# Designing an antibody Fv against an Archaeoglobi transcriptional regulator

The target is a transcriptional regulator from Archaeoglobi: MLLREELFTQSGNEKGKKVLKLLARSGVCEVLFKLETGPRKFSQLMFDVKINPGALSRHLKTLVELGAVSKNDLEMYELTEYGRELISILRQFFEVGDYSKLRIRTSYFE

The starting Fv, numbered sequentially along each chain, is: VH: QVQLQQSDAELVKPGASVKISCKASGYSFNPNAIHWVKQKPEQGLEWIGYILAAADFKKYNEKFKGKATLTADKSSSTAYMQLNSLTSEDSAVYFCKMGAPGYWGQGTTLTVSS VL: DIVMTQSQKFMSTSLGNRVSVTCKASQNVIFRVAWFQQKPGQSPKTLIYSASYRASGVPDRFTGSGSGTDFTLTINNVQSEDLAEYFCQQSYRLPHTFGGGTKLEIK

Backbone model:
């Protein structure tokens, strides 16, 4: 992730904080990761994420309002390009924060 | 039913700028990312960029950075693309398109002529 | 940039036949391919998104298949209104890119 001057402005900092707060809510990252593998109906997400329908409904509403997720004309939820950028950032964030995630050195072909 | 209505055809001189509008409407409309696409006669389609007003977020094809500027007005559900420093190479039909549910505007023909 | 290649620029068929329009990506784009139909003098219309999901209002004789690098739009029982150019597009990486198009003629 390239830090930009916009991220250090007061306006950019407020938007970033809203995104971080949303992503920290239980189940939100899991919903985003599930959608990375394809569009999903509400019931599919509820089953796959193992999340109660009330919480899922609130998460999806907020993700749609944020513009990270959209509902298509088949009543399925899918990632927007912005949502895909968020997931890319999340992956980098989790990799930095996971000290125990060491690359196991195995000689596949040596 | 979602509809994307673009502004009328433009005839402009080299060096000028033009601003093309794309208004979204419909009872079931839920505004999403608006993509912009260029089509020249007998040539393929080129993706210019998109704007997502809900997230105040935009991305450009590097080829069009400095040429195109994308903006949006949430209150009117209208996206705009400004094209600067026009040349004959900018003569094309320009489409707006929703990312989801994948609806296309009717196109705006831009002719750049001396 | 990811290059989307439609190897057949022109295809000709008869009413009622089955045709397949192919699209090959230069890199793995997983399922992030859409198909569009553009009739002469008209804007494109979305037929298929995410490789295999038919857009609302698209007849079920249109099907999309494939993943990774090889994608196919199949038109069963071709009708006279299917006279059009067909484009694929990947949305996996920026910039999004389109195939060169396949023009379908109906005898």
């Amino acid at each position: 992730m390239l830090l930009r001057e916009e991220l250090f402005t007061q306006s950019g900092n407020e938007k970033g904080k809203k995104v971080l707060k949303l992503l920290a809510r239980s189940g939100v990252c899991e919903v985003l990761f599930k959608l990375e593998t394809g569009p999903r109906k509400f019931s599919q997400l509820m089953f796959d994420v193992k999340i109660n329908p009330g919480a899922l409904s609130r998460h999806l509403k907020t993700l749609v309002e944020l513009g990270a997720v959209s509902k298509n004309d088949l009543e399925m939820y899918e990632l927007t390009e912005y949502g895909r950028e968020l997931i890319s950032i999340l992956r980098q964030f989790f990799e930095v924060g996971d000290y125990s995630k060491l690359r196991i050195r195995t000689s596949y072909f040596e | 039913q979602v509809q994307l209505q673009q502004s009328d055809a433009e005839l402009v001189k080299p060096g000028a700028s033009v601003k093309i509008s794309c208004k979204a409407s419909g009872y079931s409309f839920n505004p999403n990312a608006i993509h912009w696409v260029k089509q020249k006669p007998e040539q393929g389609l080129e993706w210019i960029g998109y704007i997502l007003a809900a997230a105040d977020f935009k991305k450009y094809n590097e080829k069009f950075k400095g040429k195109a500027t994308l903006t949006a007005d949430k209150s009117s559900s209208t996206a705009y693309m400004q094209l600067n420093s026009l040349t004959s190479e900018d003569s094309a039909v320009y489409f707006c398109k929703m990312g989801a549910p994948g609806y296309w505007g009717q196109g705006t023909t831009l002719t750049v002529s001396s | 940039d990811i290059v989307m290649t439609q190897s057949q620029k022109f295809m000709s068929t008869s009413l009622g036949n089955r045709v397949s329009v192919t699209c090959k990506a230069s890199q793995n784009v997983i399922f992030r391919v859409a198909w569009f139909q553009q009739k002469p003098g008209q804007s494109p219309k979305t037929l298929i998104y995410s490789a295999s999901y038919r857009a609302s209002g698209v007849p079920d004789r249109f099907t999309g298949s494939g993943s990774g690098t090889d994608f196919t739009l199949t038109i069963n029982n071709v009708q006279s209104e299917d006279l059009a150019e067909y484009f694929c597009q990947q949305s996996y990486r920026l910039p999004h890119t389109f195939g060169g198009g396949t023009k379908l003629e109906i005898k």

All structures and outcomes here are computed predictions, and real binding may differ.

## 1. VL position 92

What happens with Y to G at VL position 92, in CDR-L3? The result is a large predicted loss. Y92 makes a backbone hydrogen bond to target R84, and the mutant cannot be placed reliably. Glycine keeps that backbone but may loosen the loop too much in this starting design.

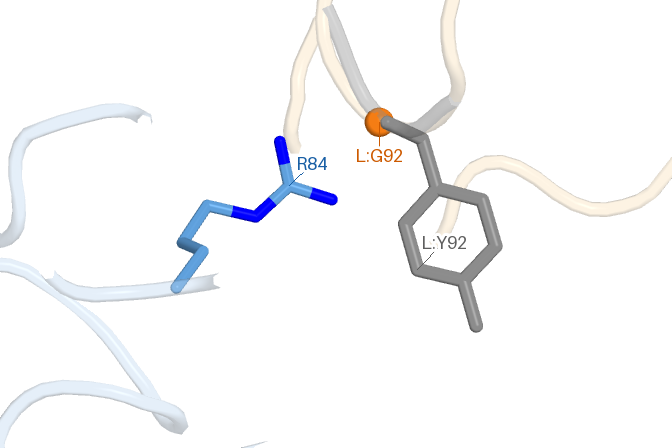
VL Y to G at position 92, overlaid on the earlier pose, with the old side chain gray, the new residue orange and target R84 blue. Here and below, any dashes link polar atoms that lie close in one sampled model; the text goes by what most predictions agree on, which may be fewer bonds.

## 2. VH position 100

How does A to D at VH position 100, in CDR-H3, fare? It is predicted to bind far more weakly. A100 rests against target E78, so charge repulsion may explain why no dependable complex emerges.

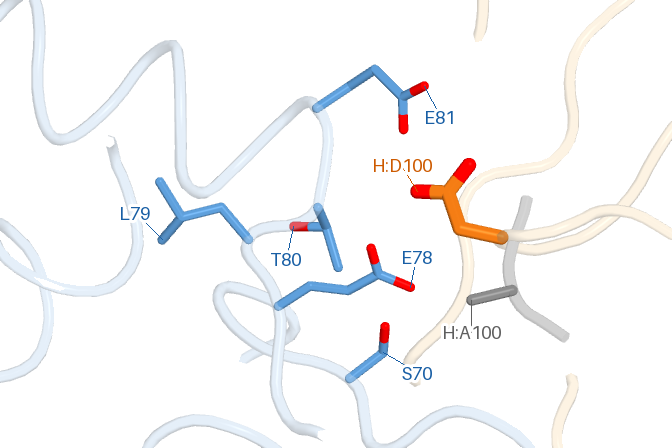
VH A to D at position 100, with target S70, E78, T80 and E81.

## 3. VL positions 50 and 92

What about S to E at VL position 50 with Y to W at VL position 92? The pair underperforms badly in silico. S50, in CDR-L2, touches target P39, while Y92 bonds to target R84. The mutant's placement is uncertain, and neither change can be blamed alone.

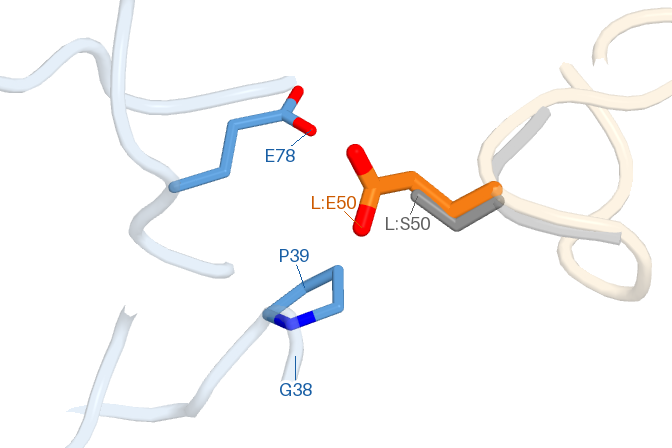
VL S to E at position 50, overlaid on the earlier pose, with target G38, P39 and E78.

## 4. VH position 101

What does P to D at VH position 101 do? Predicted binding is sharply reduced. P101 only grazes target D73, and the mutant has no trustworthy pose. Aspartate may repel that acid, or CDR-H3 may need proline's rigidity.

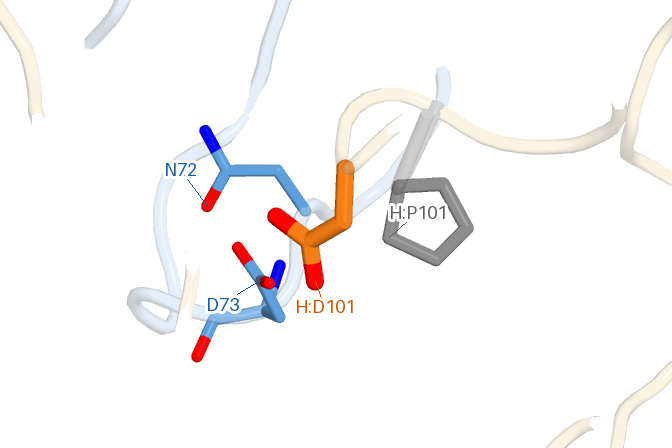
VH P to D at position 101, overlaid on the earlier pose, with target N72 and D73.

## 5. VL position 53

What follows from Y to F at VL position 53, in CDR-L2? It is predicted to impair binding severely. Y53 lies against target P39 and M76. Phenylalanine keeps the ring, so these contacts do not explain why the complex becomes uncertain.

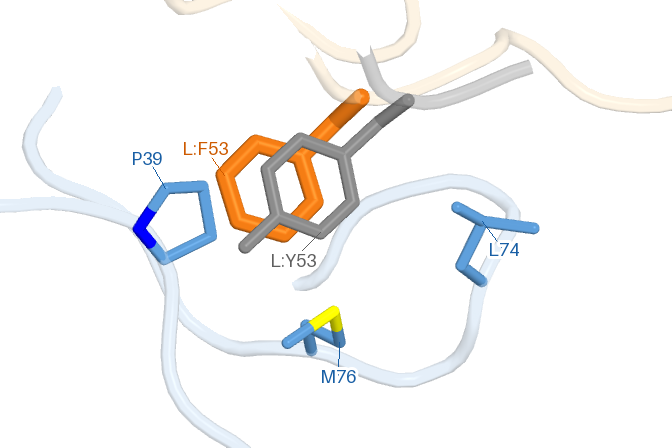
VL Y to F at position 53, with target P39, L74 and M76.

## 6. VH position 100 and VL position 91

How do A to V at VH position 100 and S to D at VL position 91 fare together? They give a predicted loss. A100 touches target E78, and S91, in CDR-L3, makes a backbone hydrogen bond to target R84. Added negative charge may suit this acidic surface poorly, but the new contacts are unresolved and neither change is isolated.

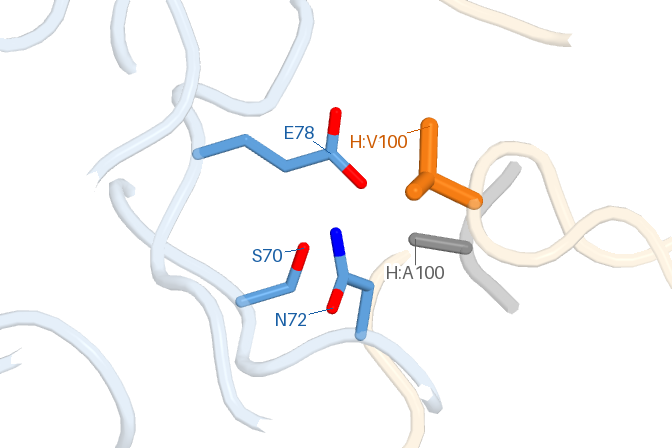
VH A to V at position 100, overlaid on the earlier pose, with target S70, N72 and E78.

## 7. VH position 100 and VL position 91

And A to F at VH position 100 with S to W at VL position 91? This mutant is predicted to bind much more weakly. The small originals meet target E78 and R84, respectively. Either large ring might crowd the interface, though no reliable structure shows this.

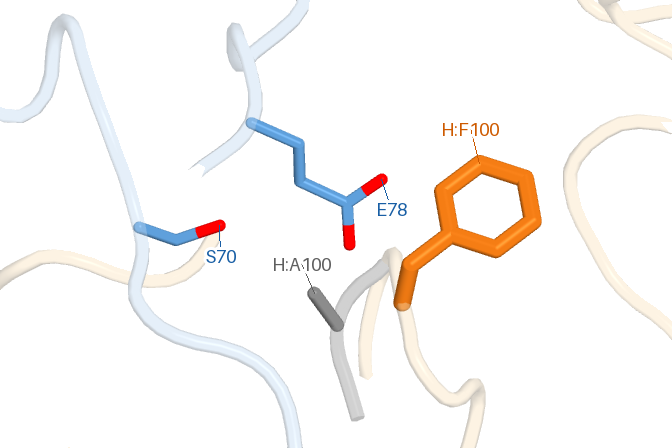
VH A to F at position 100, overlaid on the earlier pose, with target S70 and E78.

## 8. VL position 96

What comes of H to Y at VL position 96, in CDR-L3? A large predicted loss follows. H96 touches and hydrogen-bonds to target E81. The longer tyrosine may not reproduce that geometry, and the mutant finds no convincing placement.

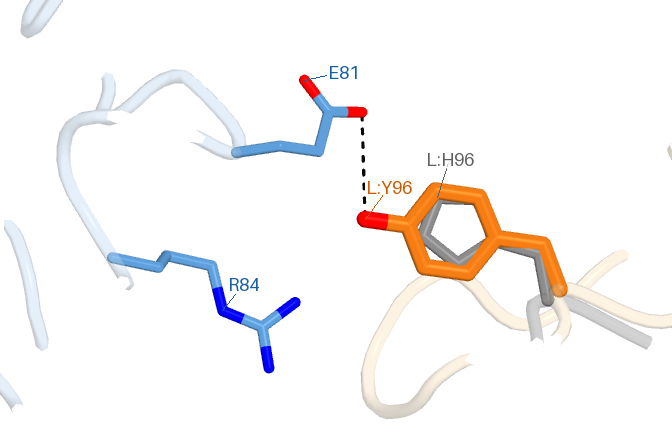
VL H to Y at position 96, with target E81 and R84.

## 9. VH position 58

Does K to T at VH position 58, in CDR-H2, matter? Predicted binding is greatly reduced, leaving the starting design as the running best. K58 has no consistent target contact and the mutant's pose is uncertain, so contacts offer no explanation.

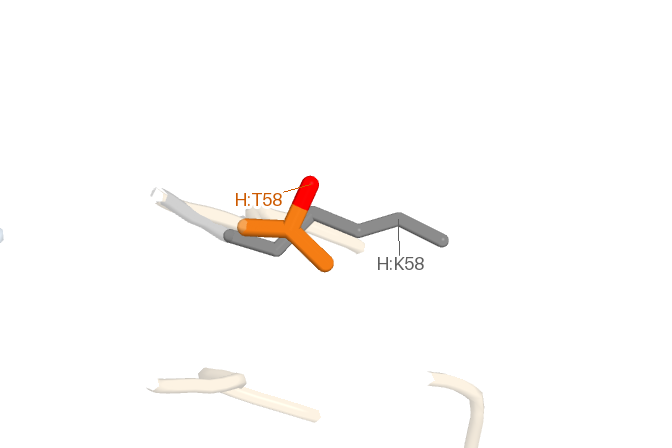
VH K to T at position 58, overlaid on the earlier pose, with no target residue close enough to draw.

## 10. VL position 49

What does Y to F at VL framework position 49 do? It is predicted to improve binding, and the mutant becomes the running best. The ring still packs against target N72 and L74, while the hydrogen bond to N72 disappears. Perhaps that bond does not repay the cost of stripping water from the hydroxyl.

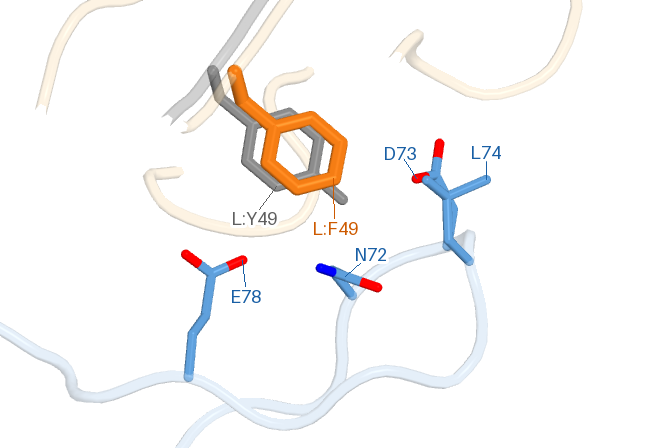
VL Y to F at position 49, with target N72, D73, L74 and E78.

## 11. VL positions 54 and 91

How about R to G at VL position 54 with S to T at VL position 91? Predicted binding is essentially unchanged, and neither is kept. Position 54, in CDR-L2, still brushes target L74, and T91 retains the backbone bond to target R84. A salt bridge between VH K59 and target E85 is lost without evident net cost.

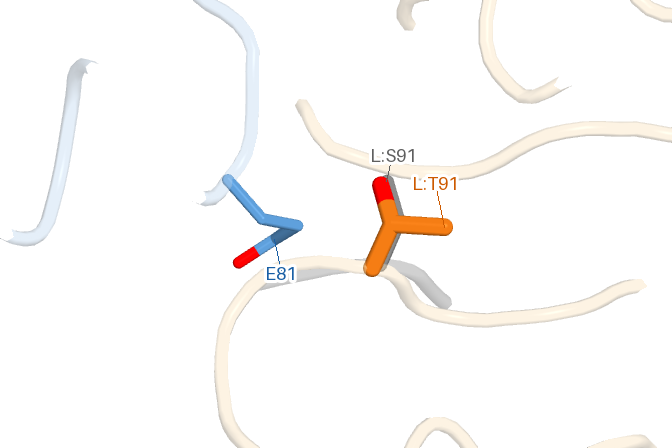
VL S to T at position 91, with target E81.

## 12. VH position 99

What happens with G to N at VH position 99, in CDR-H3? It performs about the same in silico and is set aside. Neither residue steadily touches the target. Elsewhere, VH A54 gains a backbone hydrogen bond to target K15, while VH D56 loses its salt bridge to that lysine and VH Y50 its bond to the target Y82 backbone. These shifts may offset each other.

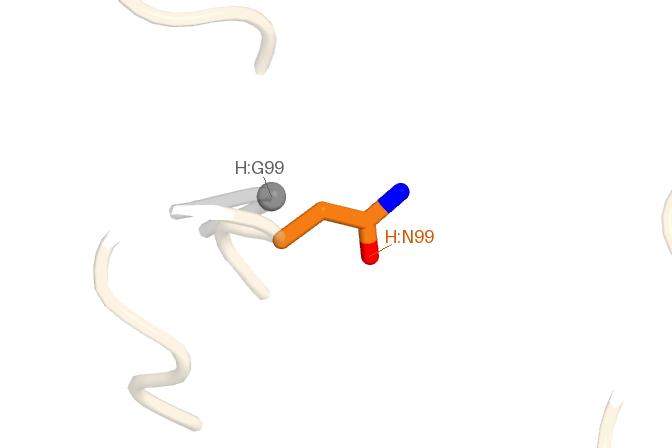
VH G to N at position 99, with no target residue close enough to draw.

## 13. VL position 50

How does S to N at VL position 50 fare? It underperforms the running best in silico. N50 keeps the contact with target P39 and adds a hydrogen bond to target E78, but VH Y50 loses its bond to the target Y82 backbone. The new bond may come at the expense of fit elsewhere.

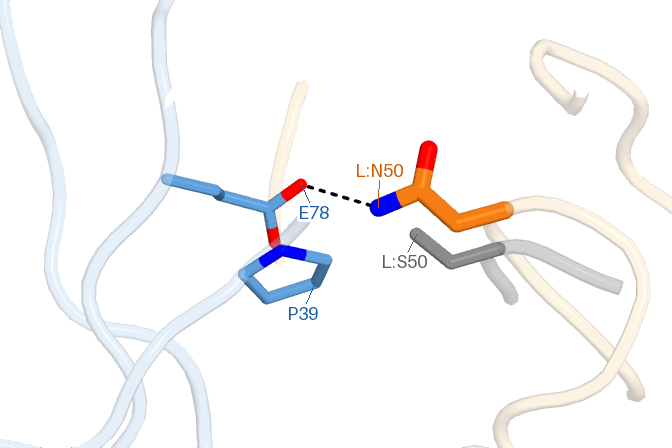
VL S to N at position 50, with target P39 and E78.

## 14. VH position 33

What follows from A to E at VH position 33, in CDR-H1? A large predicted gain makes this the running best. A33 has no lasting target contact, whereas E33 packs against target T80 and E81 and hydrogen-bonds to T80 and the backbone of target E81 and Y82. Glutamate probably suits this spot, despite nearby acids, because it reaches hydroxyl and backbone donors. VH P101 also gains contact with target N72, and VH Y103 touches and hydrogen-bonds to target D73.

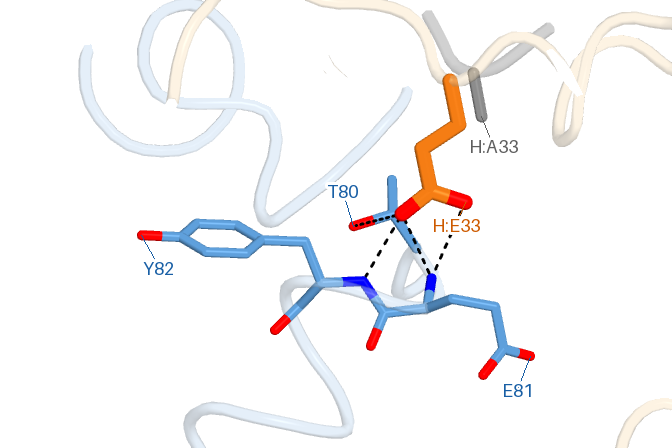
VH A to E at position 33, with target T80, E81 and Y82.

## 15. VH position 58

Does K to S at VH position 58 matter? Predicted binding holds about level, and K58 stays. Neither residue contacts the target consistently. Lysine thus seems dispensable in this design, and the earlier loss with threonine remains unexplained.

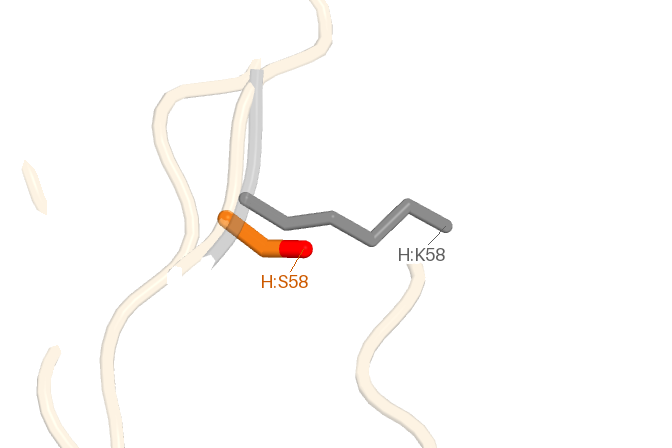
VH K to S at position 58, with no target residue close enough to draw.

## 16. VL position 56

What comes of S to H at VL position 56, in CDR-L2? There is no clear predicted gain or loss, so serine stays. Both residues lie against target D73, suggesting that the ring adds little.

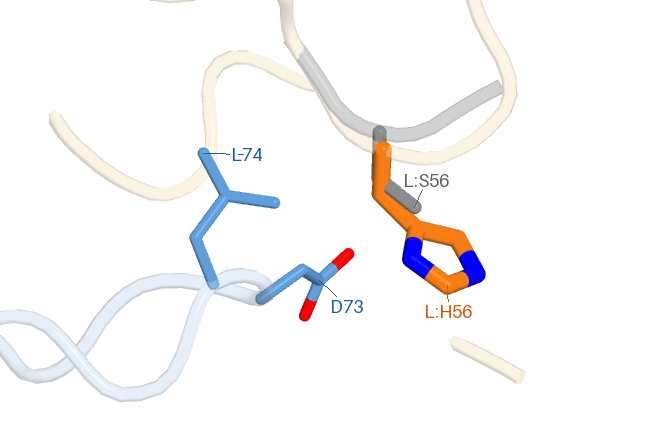
VL S to H at position 56, with target D73 and L74.

## 17. VH position 100 and VL position 92

What about A to I at VH position 100 with Y to G at VL position 92? The mutant is predicted to bind more tightly, and both changes are kept. I100 retains alanine's backbone hydrogen bond to target S70 and extends its packing from target E78 to S70, N72 and T80. G92 preserves the backbone bond to target R84. VL F49 gains contact with target E78, while VL L94 loses contact with target E81.

Isoleucine may fill spare room, and a better anchored interface may now tolerate glycine, but neither change can be credited alone.

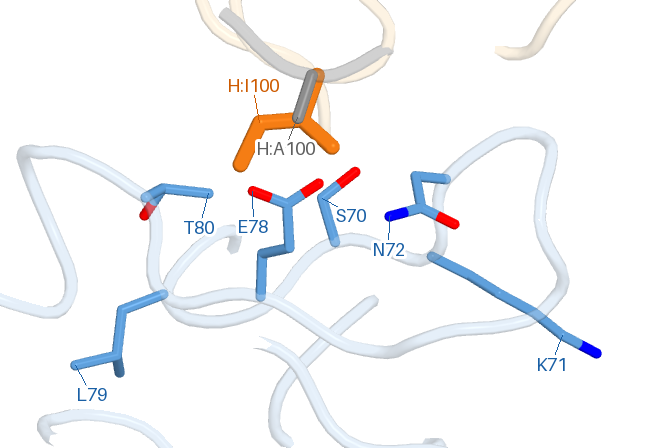
VH A to I at position 100, with target S70, N72, E78 and T80.

## What the predictions favor

The best design overall carries VH E33 and I100 with VL F49 and G92, and is predicted to bind far more tightly than the start: VH: QVQLQQSDAELVKPGASVKISCKASGYSFNPNEIHWVKQKPEQGLEWIGYILAAADFKKYNEKFKGKATLTADKSSSTAYMQLNSLTSEDSAVYFCKMGIPGYWGQGTTLTVSS VL: DIVMTQSQKFMSTSLGNRVSVTCKASQNVIFRVAWFQQKPGQSPKTLIFSASYRASGVPDRFTGSGSGTDFTLTINNVQSEDLAEYFCQQSGRLPHTFGGGTKLEIK

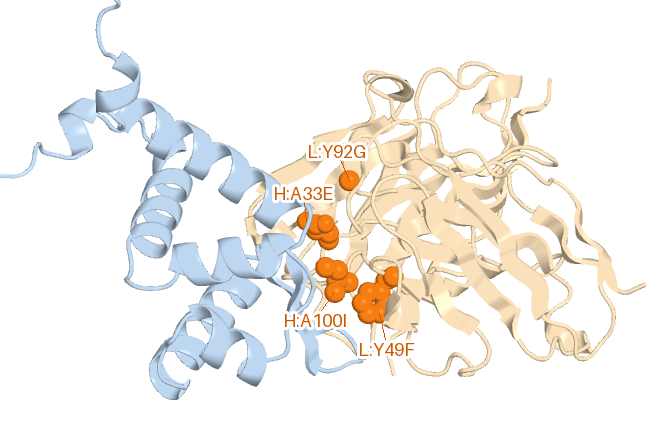
The final complex, with the target pale blue, the binder pale orange and side chains that differ from the start as orange spheres.

The predictions most clearly favor glutamate at VH position 33, bonding to the target stretch from T80 to Y82. They prefer phenylalanine to tyrosine at VL position 49, against target N72 and L74. Isoleucine at VH position 100 is favored in combination with VL G92. VL positions 91 and 92 hold target R84 through backbone bonds, so loop shape probably matters there.

The predictions also favor retaining VL Y53 against target P39 and M76, VL H96 at target E81, a small serine at VL position 50, and VH P101. In the modelled complex, VH L52 and F57 cover target Y82, while VH D56 and K59 pair with target K15 and E85, though no mutant tests these positions.

They disfavor aspartate at VH positions 100 and 101, near target E78 and D73, and the tested pairs that put bulky aromatics into the CDR3 loops. An added hydrogen bond does not guarantee a predicted gain, and a change that fails in one design can be tolerated in another.